# Reshaping a minibinder against a TIGR03086 family protein

Our target is a TIGR03086 family protein from Actinomycetota, or possibly one domain of it: MSTNLRLYTSAVYAFEHVLKMAKPTAFSRKAPCAGWTGKDVYEHAAGNLAMIKSFAATGKGPKSTPKLGADPLGAWIKLRDQTLQVLDHAHVLESIAHDPFGPGFGPMTVDTLVGFMAADLVPHTWDMARTAKVDERLDSALVKHTLATWKALPDDVLRMPGMMAAAVKPVPGADAQTKMLNFLGRTV

Our starting design is a helical minibinder of 65 residues: MTEEEREELRDEKEREQAKKGDEFLKEYKEARKAGKSLKELFKRADEEGIPSQAVAAYIAYEANQ

Folding the sequences together gives this model.
Amino acid sequence: MSTNLRLYTSAVYAFEHVLKMAKPTAFSRKAPCAGWTGKDVYEHAAGNLAMIKSFAATGKGPKSTPKLGADPLGAWIKLRDQTLQVLDHAHVLESIAHDPFGPGFGPMTVDTLVGFMAADLVPHTWDMARTAKVDERLDSALVKHTLATWKALPDDVLRMPGMMAAAVKPVPGADAQTKMLNFLGRTV
Amino acid sequence: MTEEEREELRDEKEREQAKKGDEFLKEYKEARKAGKSLKELFKRADEEGIPSQAVAAYIAYEANQ
């Protein structure tokens, strides 16, 4: 199992744990991301999981994206099982996802795609936990991976419209999780 | 519309989007080298429907090669 797949798997189960604790009212509540609700966070995270599954299994993007339904946790568990089963082959991780974000933005290995999606899912796990008003603690390995991934980008790229808001200055003594979230424009 | 015609329209749209992505990446690299602001380029890309996550992922991928 690659390092990226190990981290993504951990992030998927972290998000799943938040879904287990969330009450249905969480999905209509405002999330930390401007203009998003818990529904939007869920559909974004599930959409990325479905994208990985489809590119890994077929070489093509999915025909439709997951929408919030009556059983969000059950739907997530099914999608997780299907996706991790497809990824449980070293050859699949080495295969090419052709333009997973659209034509013109190059091919990348499925393994690389999985690593970026882990770094995306970790802050959204916190977004969902905050929205659901449940335990917000993240695993330290996930925090480290997420910060390292996004710090590799030039700041103007990271802050382009639709990406991350401006960094928030950490309070003195902030822990690693708070520093990572602040770097990604979240107020803790 | 026949399936062959549908595939040709899809191929044409993908070629046009790929051209937009290539032009964006070229302008990005030129502006970066010249030390110029990227704000107008990023605003135009957003208005043209170029996904910001795609740009960020691709640039991060190149940085890690």

The site consists mostly of target loops. Binder helix 2 lies against the target's Pro103 and Phe105, helix 3 meets its Asp156, Val157 and Met160, and helix 4 covers a hydrophobic patch including its Phe101, Phe105, Leu153 and Met163. All structures and outcomes here are computed predictions, and real binding may differ.

## Arg6Tyr

We begin with Arg6Tyr in binder helix 1, which ranks better than the starting design. The arginine has no lasting partner, whereas tyrosine rests against target His98 and Asp99 and hydrogen-bonds to the aspartate. Binder Met1, Glu3 and Arg10 also gain contacts, the last a salt bridge to Asp99, so the ring probably helps dock this helix. This becomes the current lead.

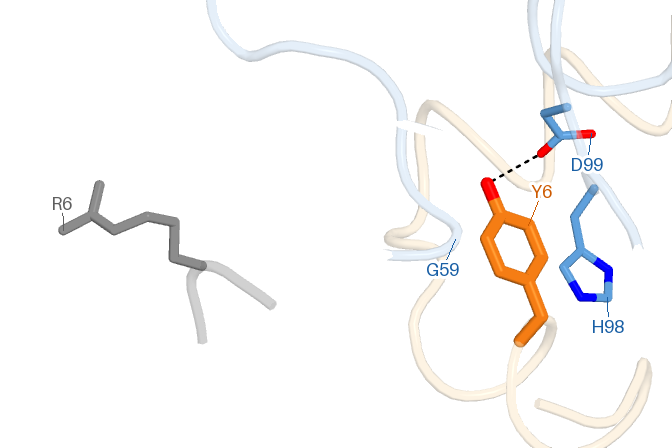
Arg6Tyr near target Gly59, His98 and Asp99, with the old binder overlaid on the new pose, the old side chain gray, the new orange and target residues blue. The close-ups each come from a single predicted structure, whose polar contacts are dashed; some don't hold up in repeat predictions, and the text doesn't count them.

## Leu38Lys

Leu38Lys, in helix 3, scores far below the current lead. Leucine only grazes target Asp156, yet with lysine the binder cannot be placed reliably. That faint contact does not explain the drop.

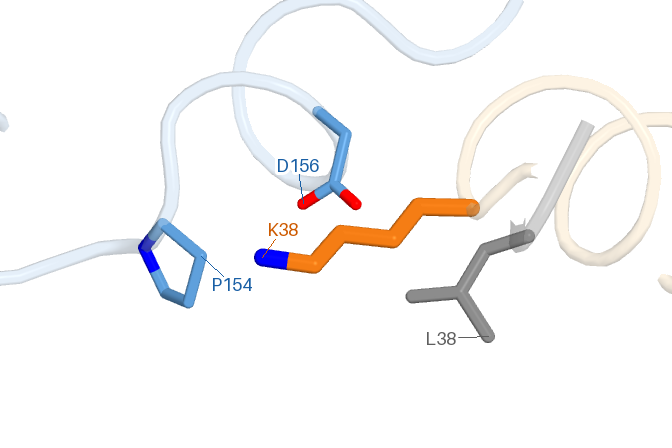
Leu38Lys overlaid on the earlier pose, near target Pro154 and Asp156.

## Glu3Phe, Leu25Tyr and Ala56Ser

Together, Glu3Phe, Leu25Tyr and Ala56Ser rank far worse. In the lead, Glu3 meets target His98 and Pro107, Leu25 meets Phe105, and Ala56 meets Met163. The candidate has no dependable pose. Adding hydroxyls at hydrophobic contacts may be costly, but we cannot single out a substitution.

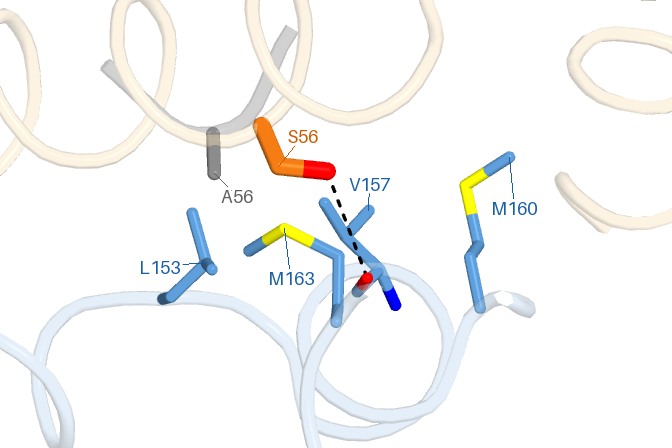
Ala56Ser among target Leu153, Val157, Met160 and Met163.

## Glu3Ile

With Glu3Ile in helix 1, the candidate ranks about level, and the lead stays. Isoleucine lies against target His98 but gives up glutamate's hydrogen bond to it and the contact with Pro107, apparently an even trade.

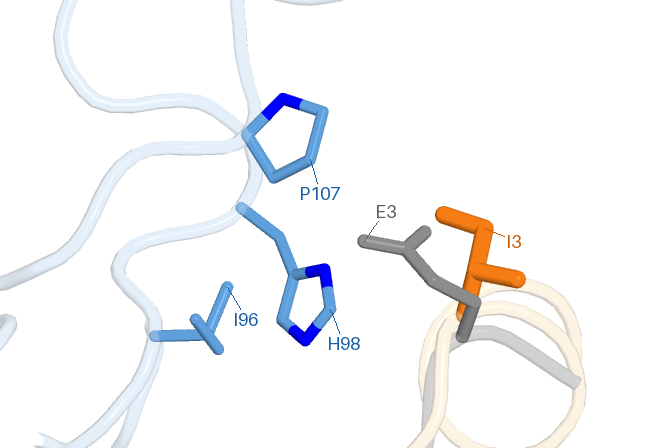
Glu3Ile beside target Ile96, His98 and Pro107.

## Glu14Ile, Ala54Ile and Tyr58Leu

Combining Glu14Ile, Ala54Ile and Tyr58Leu gives a candidate that scores far below the lead. Beforehand, Glu14 touches target Pro103, Ala54 sits against Phe101 and Phe105, and Tyr58 leans on Phe105. Afterward, the binder's placement is uncertain. Isoleucine may crowd position 54, though the other substitutions could also be responsible.

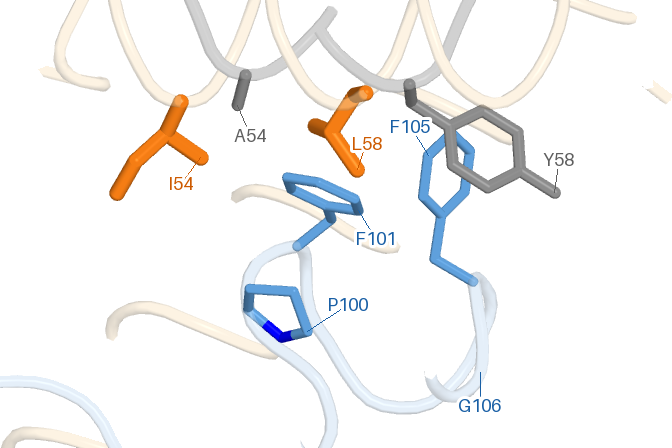
Ala54Ile and Tyr58Leu near target Phe101 and Phe105.

## Ser52Pro and Ala54Gly

Ser52Pro and Ala54Gly, both in helix 4, rank better and are carried forward. Proline loses serine's hydrogen bond to the backbone of target Pro161, but nestles along the loop from Met160 to Met163. Glycine only brushes target Phe101 and Phe105, while binder Pro51 now reaches Phe105. Proline suits the start of a helix and glycine may make room, but we cannot separate their effects.

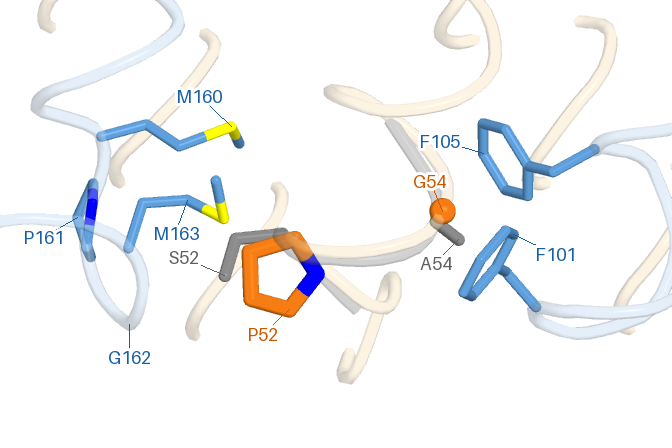
Ser52Pro and Ala54Gly with target Phe101, Phe105 and Met160 through Met163.

## Ala56Val

Ala56Val leaves the ranking essentially unchanged and is not kept. From helix 4, alanine touches target Met163, and valine also reaches Phe116 and Leu153. However, binder Ala57 loses target Phe116 and binder Tyr61 loses target Thr112, perhaps cancelling the gain.

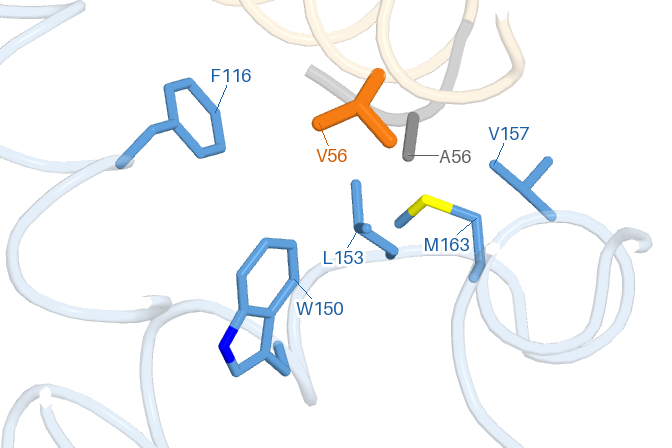
Ala56Val near target Phe116, Leu153 and Met163.

## Glu3Met

Glu3Met scores on a par with the current lead, so glutamate remains. The contact with target Pro107 gives way to a glancing touch on His98. As with isoleucine, a hydrophobic side chain seems to add little here.

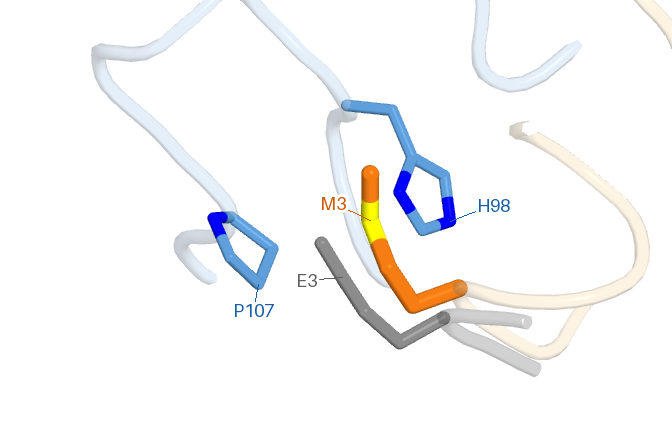
Glu3Met beside target His98 and Pro107.

## Arg10Val

In the loop after helix 1, Arg10Val ranks worse. Short, uncharged valine cannot replace the salt bridge to target Asp99, and binder Tyr6 also loses its hold on His98 and Asp99. The arginine likely steadies this whole region.

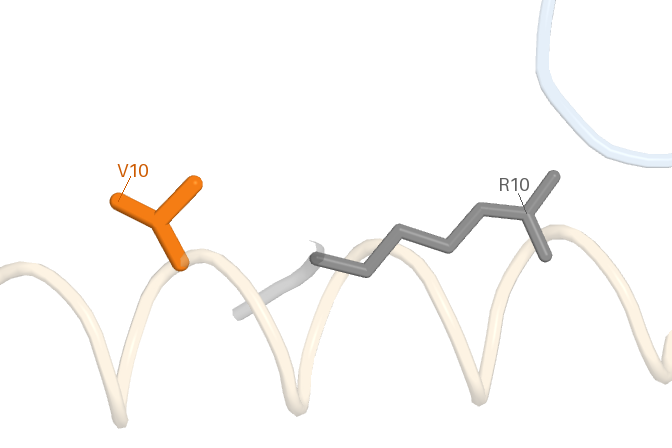
Arg10Val, with the old binder overlaid on the new pose and no target residue near enough to draw.

## Phe42Trp

The helix 3 substitution Phe42Trp scores below the lead. Phenylalanine covers target Asp156, Val157 and Met160, while tryptophan shifts to Met160 and Pro161. Binder Leu38 gains target Asp156, but binder Phe24 and Asp46 lose Phe105 and Pro161, respectively. The larger ring may disturb the surrounding fit.

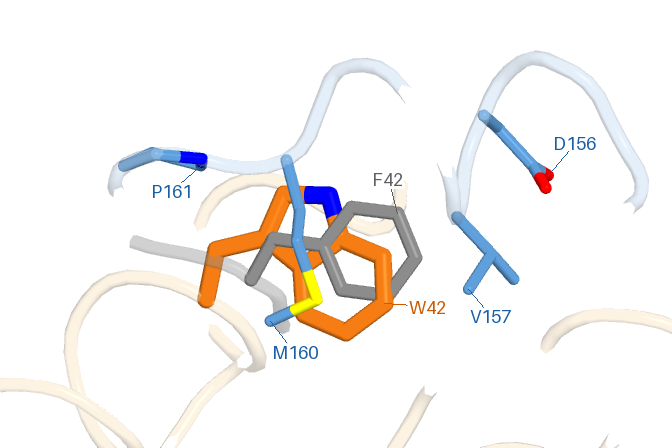
Phe42Trp near target Asp156, Val157, Met160 and Pro161.

## Tyr6Arg, Tyr58Ile and Ile59Ala

A candidate carrying Tyr6Arg, Tyr58Ile and Ile59Ala ranks far worse. Position 6 lets go of target His98 and Asp99, and binder Arg10 loses its salt bridge. In helix 4, Ile58 scarcely reaches target Phe105, and Ala59 keeps Val157 but loses Leu153. Binder Val55 and Ala57 also shed contacts, although Gln53 gains target Phe101. The cost may be spread across both regions.

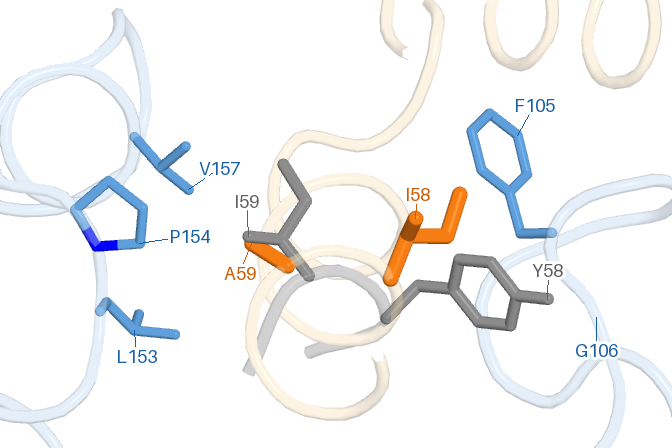
Ile59Ala and Tyr58Ile near target Phe105, Leu153 and Val157.

## Glu14Val

Glu14Val, in helix 2, scores below the current lead. Either side chain touches target Pro103, but with valine, binder Tyr6 separates from target His98 and Asp99. Valine is a poorer helix former and may shift the preceding segment.

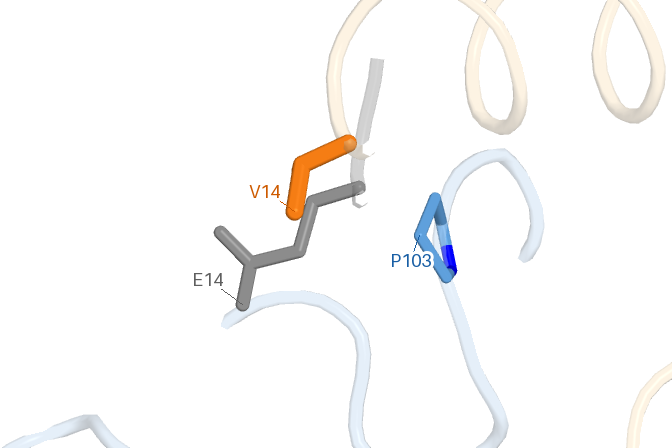
Glu14Val beside target Pro103.

## Val55Ser

With Val55Ser in helix 4, the design ranks far worse. Valine spans target Phe105 and Met160, and the serine candidate finds no convincing pose. A small polar group is probably a poor match for these hydrophobic neighbours.

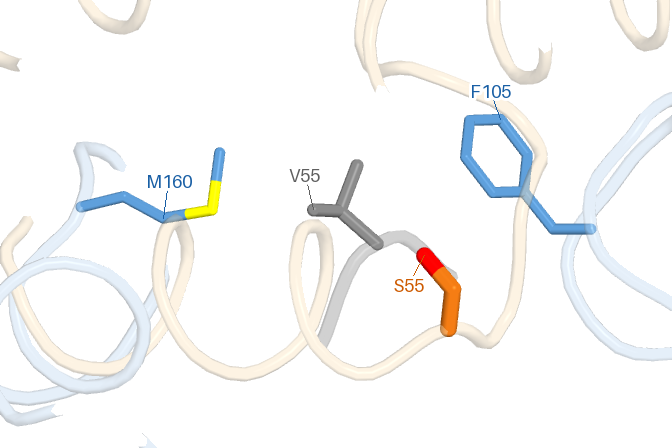
Val55Ser overlaid on the earlier pose, with target Phe105 and Met160.

## Gln17Glu, Phe42Tyr and Ile59Val

Gln17Glu, Phe42Tyr and Ile59Val together score above the lead, and all are kept. Position 17 stays against target Pro103. Tyr42 gives up target Val157, retains Asp156 and Met160, and adds a hydrogen bond to Asp156. Val59 keeps target Leu153 and trades Val157 for Pro154, while binder Ala57 and Tyr61 lose target Phe116 and Thr112. Pairing a hydroxyl with a carboxylate plausibly helps, but no candidate isolates it.

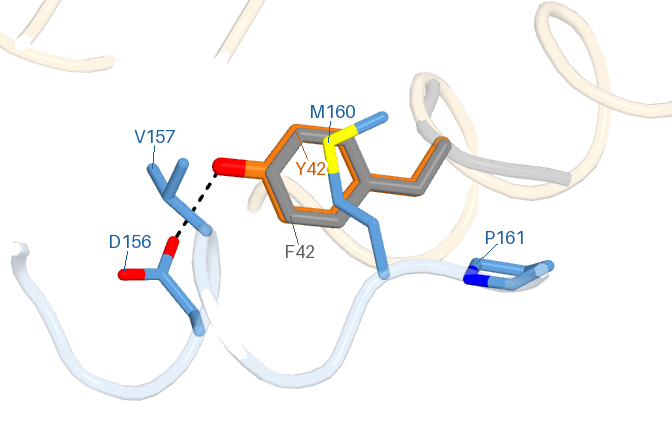
Phe42Tyr near target Asp156, Val157, Met160 and Pro161.

## Glu3Gln

Glu3Gln ranks better and becomes the current lead. Glutamate by now only skims target Pro107, whereas glutamine settles against it and hydrogen-bonds to His98 and Asp99. The neutral amide can donate to an aspartate that glutamate would repel, a likely reason for the gain. Binder Arg10 also picks up target Pro103, although binder Glu7 comes close to the similarly charged Asp99.

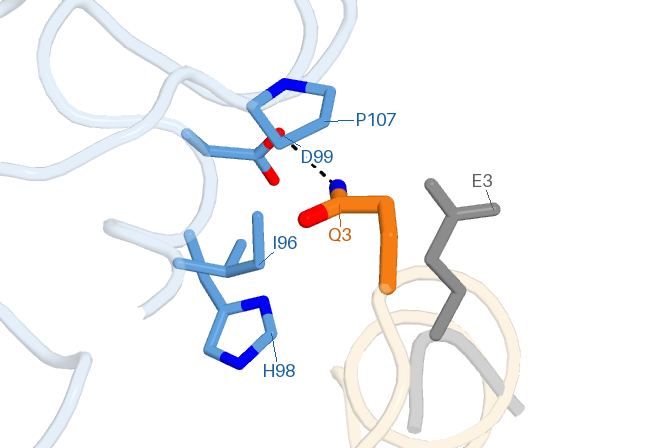
Glu3Gln with target Ile96, His98, Asp99 and Pro107.

## Gln3Asp

Gln3Asp scores below the lead, so glutamine stays. Aspartate loses the amide's hydrogen bonds and the contact with target Pro107, hardly reaching His98. Binder Arg10 leaves target Pro103. Binder Tyr6 regains its hydrogen bond to Asp99 and Glu7 moves away from that charge, but this seems not to compensate for a short acid at position 3.

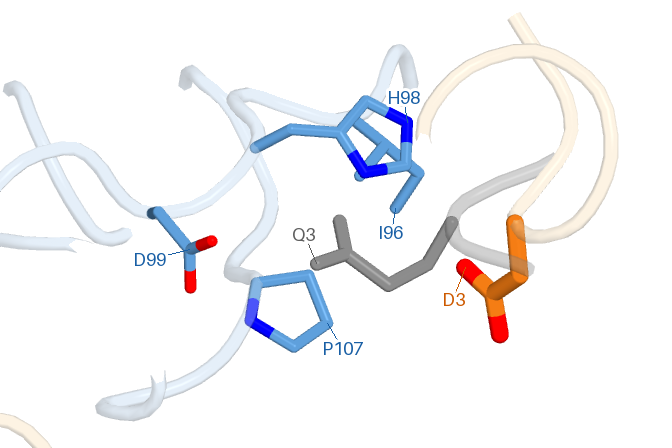
Gln3Asp with target Ile96, His98, Asp99 and Pro107.

## What this target asks of a binder

The best design carries Glu3Gln, Arg6Tyr, Gln17Glu, Phe42Tyr, Ser52Pro, Ala54Gly and Ile59Val. It ranks far better than the start, and its interface is predicted with confidence.

Here is its sequence: MTQEEYEELRDEKEREEAKKGDEFLKEYKEARKAGKSLKELYKRADEEGIPPQGVAAYVAYEANQ

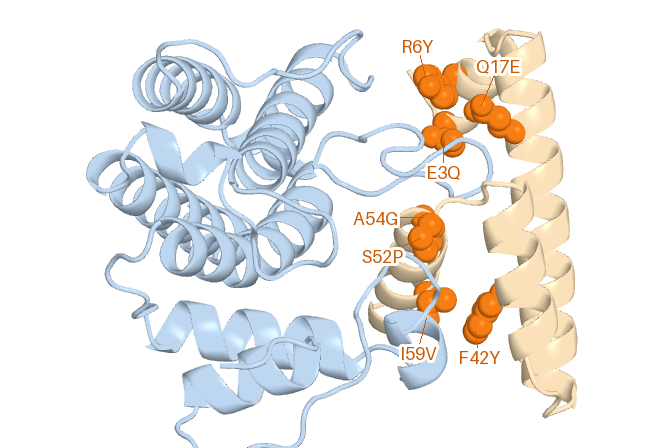
The final complex, with the target pale blue, the binder pale orange and side chains that differ from the start as orange spheres.

The predictions favor a compact hydrophobic centre. Binder Val55 bridges target Phe105 and Met160, with Phe24, Leu25, Ile50 and Pro51 also gathered around Phe105. Pro52 and Gly54 are favored as a pair, and alanine suffices at position 56.

At the edges, they favor partners for the target's acids. Target Asp99 and neighbouring His98 suit an amide at binder position 3 and tyrosine at 6, with Arg10 supplying a positive charge. Target Asp156 pairs with binder Arg32 and Tyr42, the latter tested only alongside Glu17 and Val59.

They argue against serine at binder position 55, tryptophan at 42, lysine at 38, aspartate at 3 and valine at 10 or 14. Overall, the predictions favor keeping the centre nonpolar and closely fitted while holding helix 1 against the target's His98 and Asp99.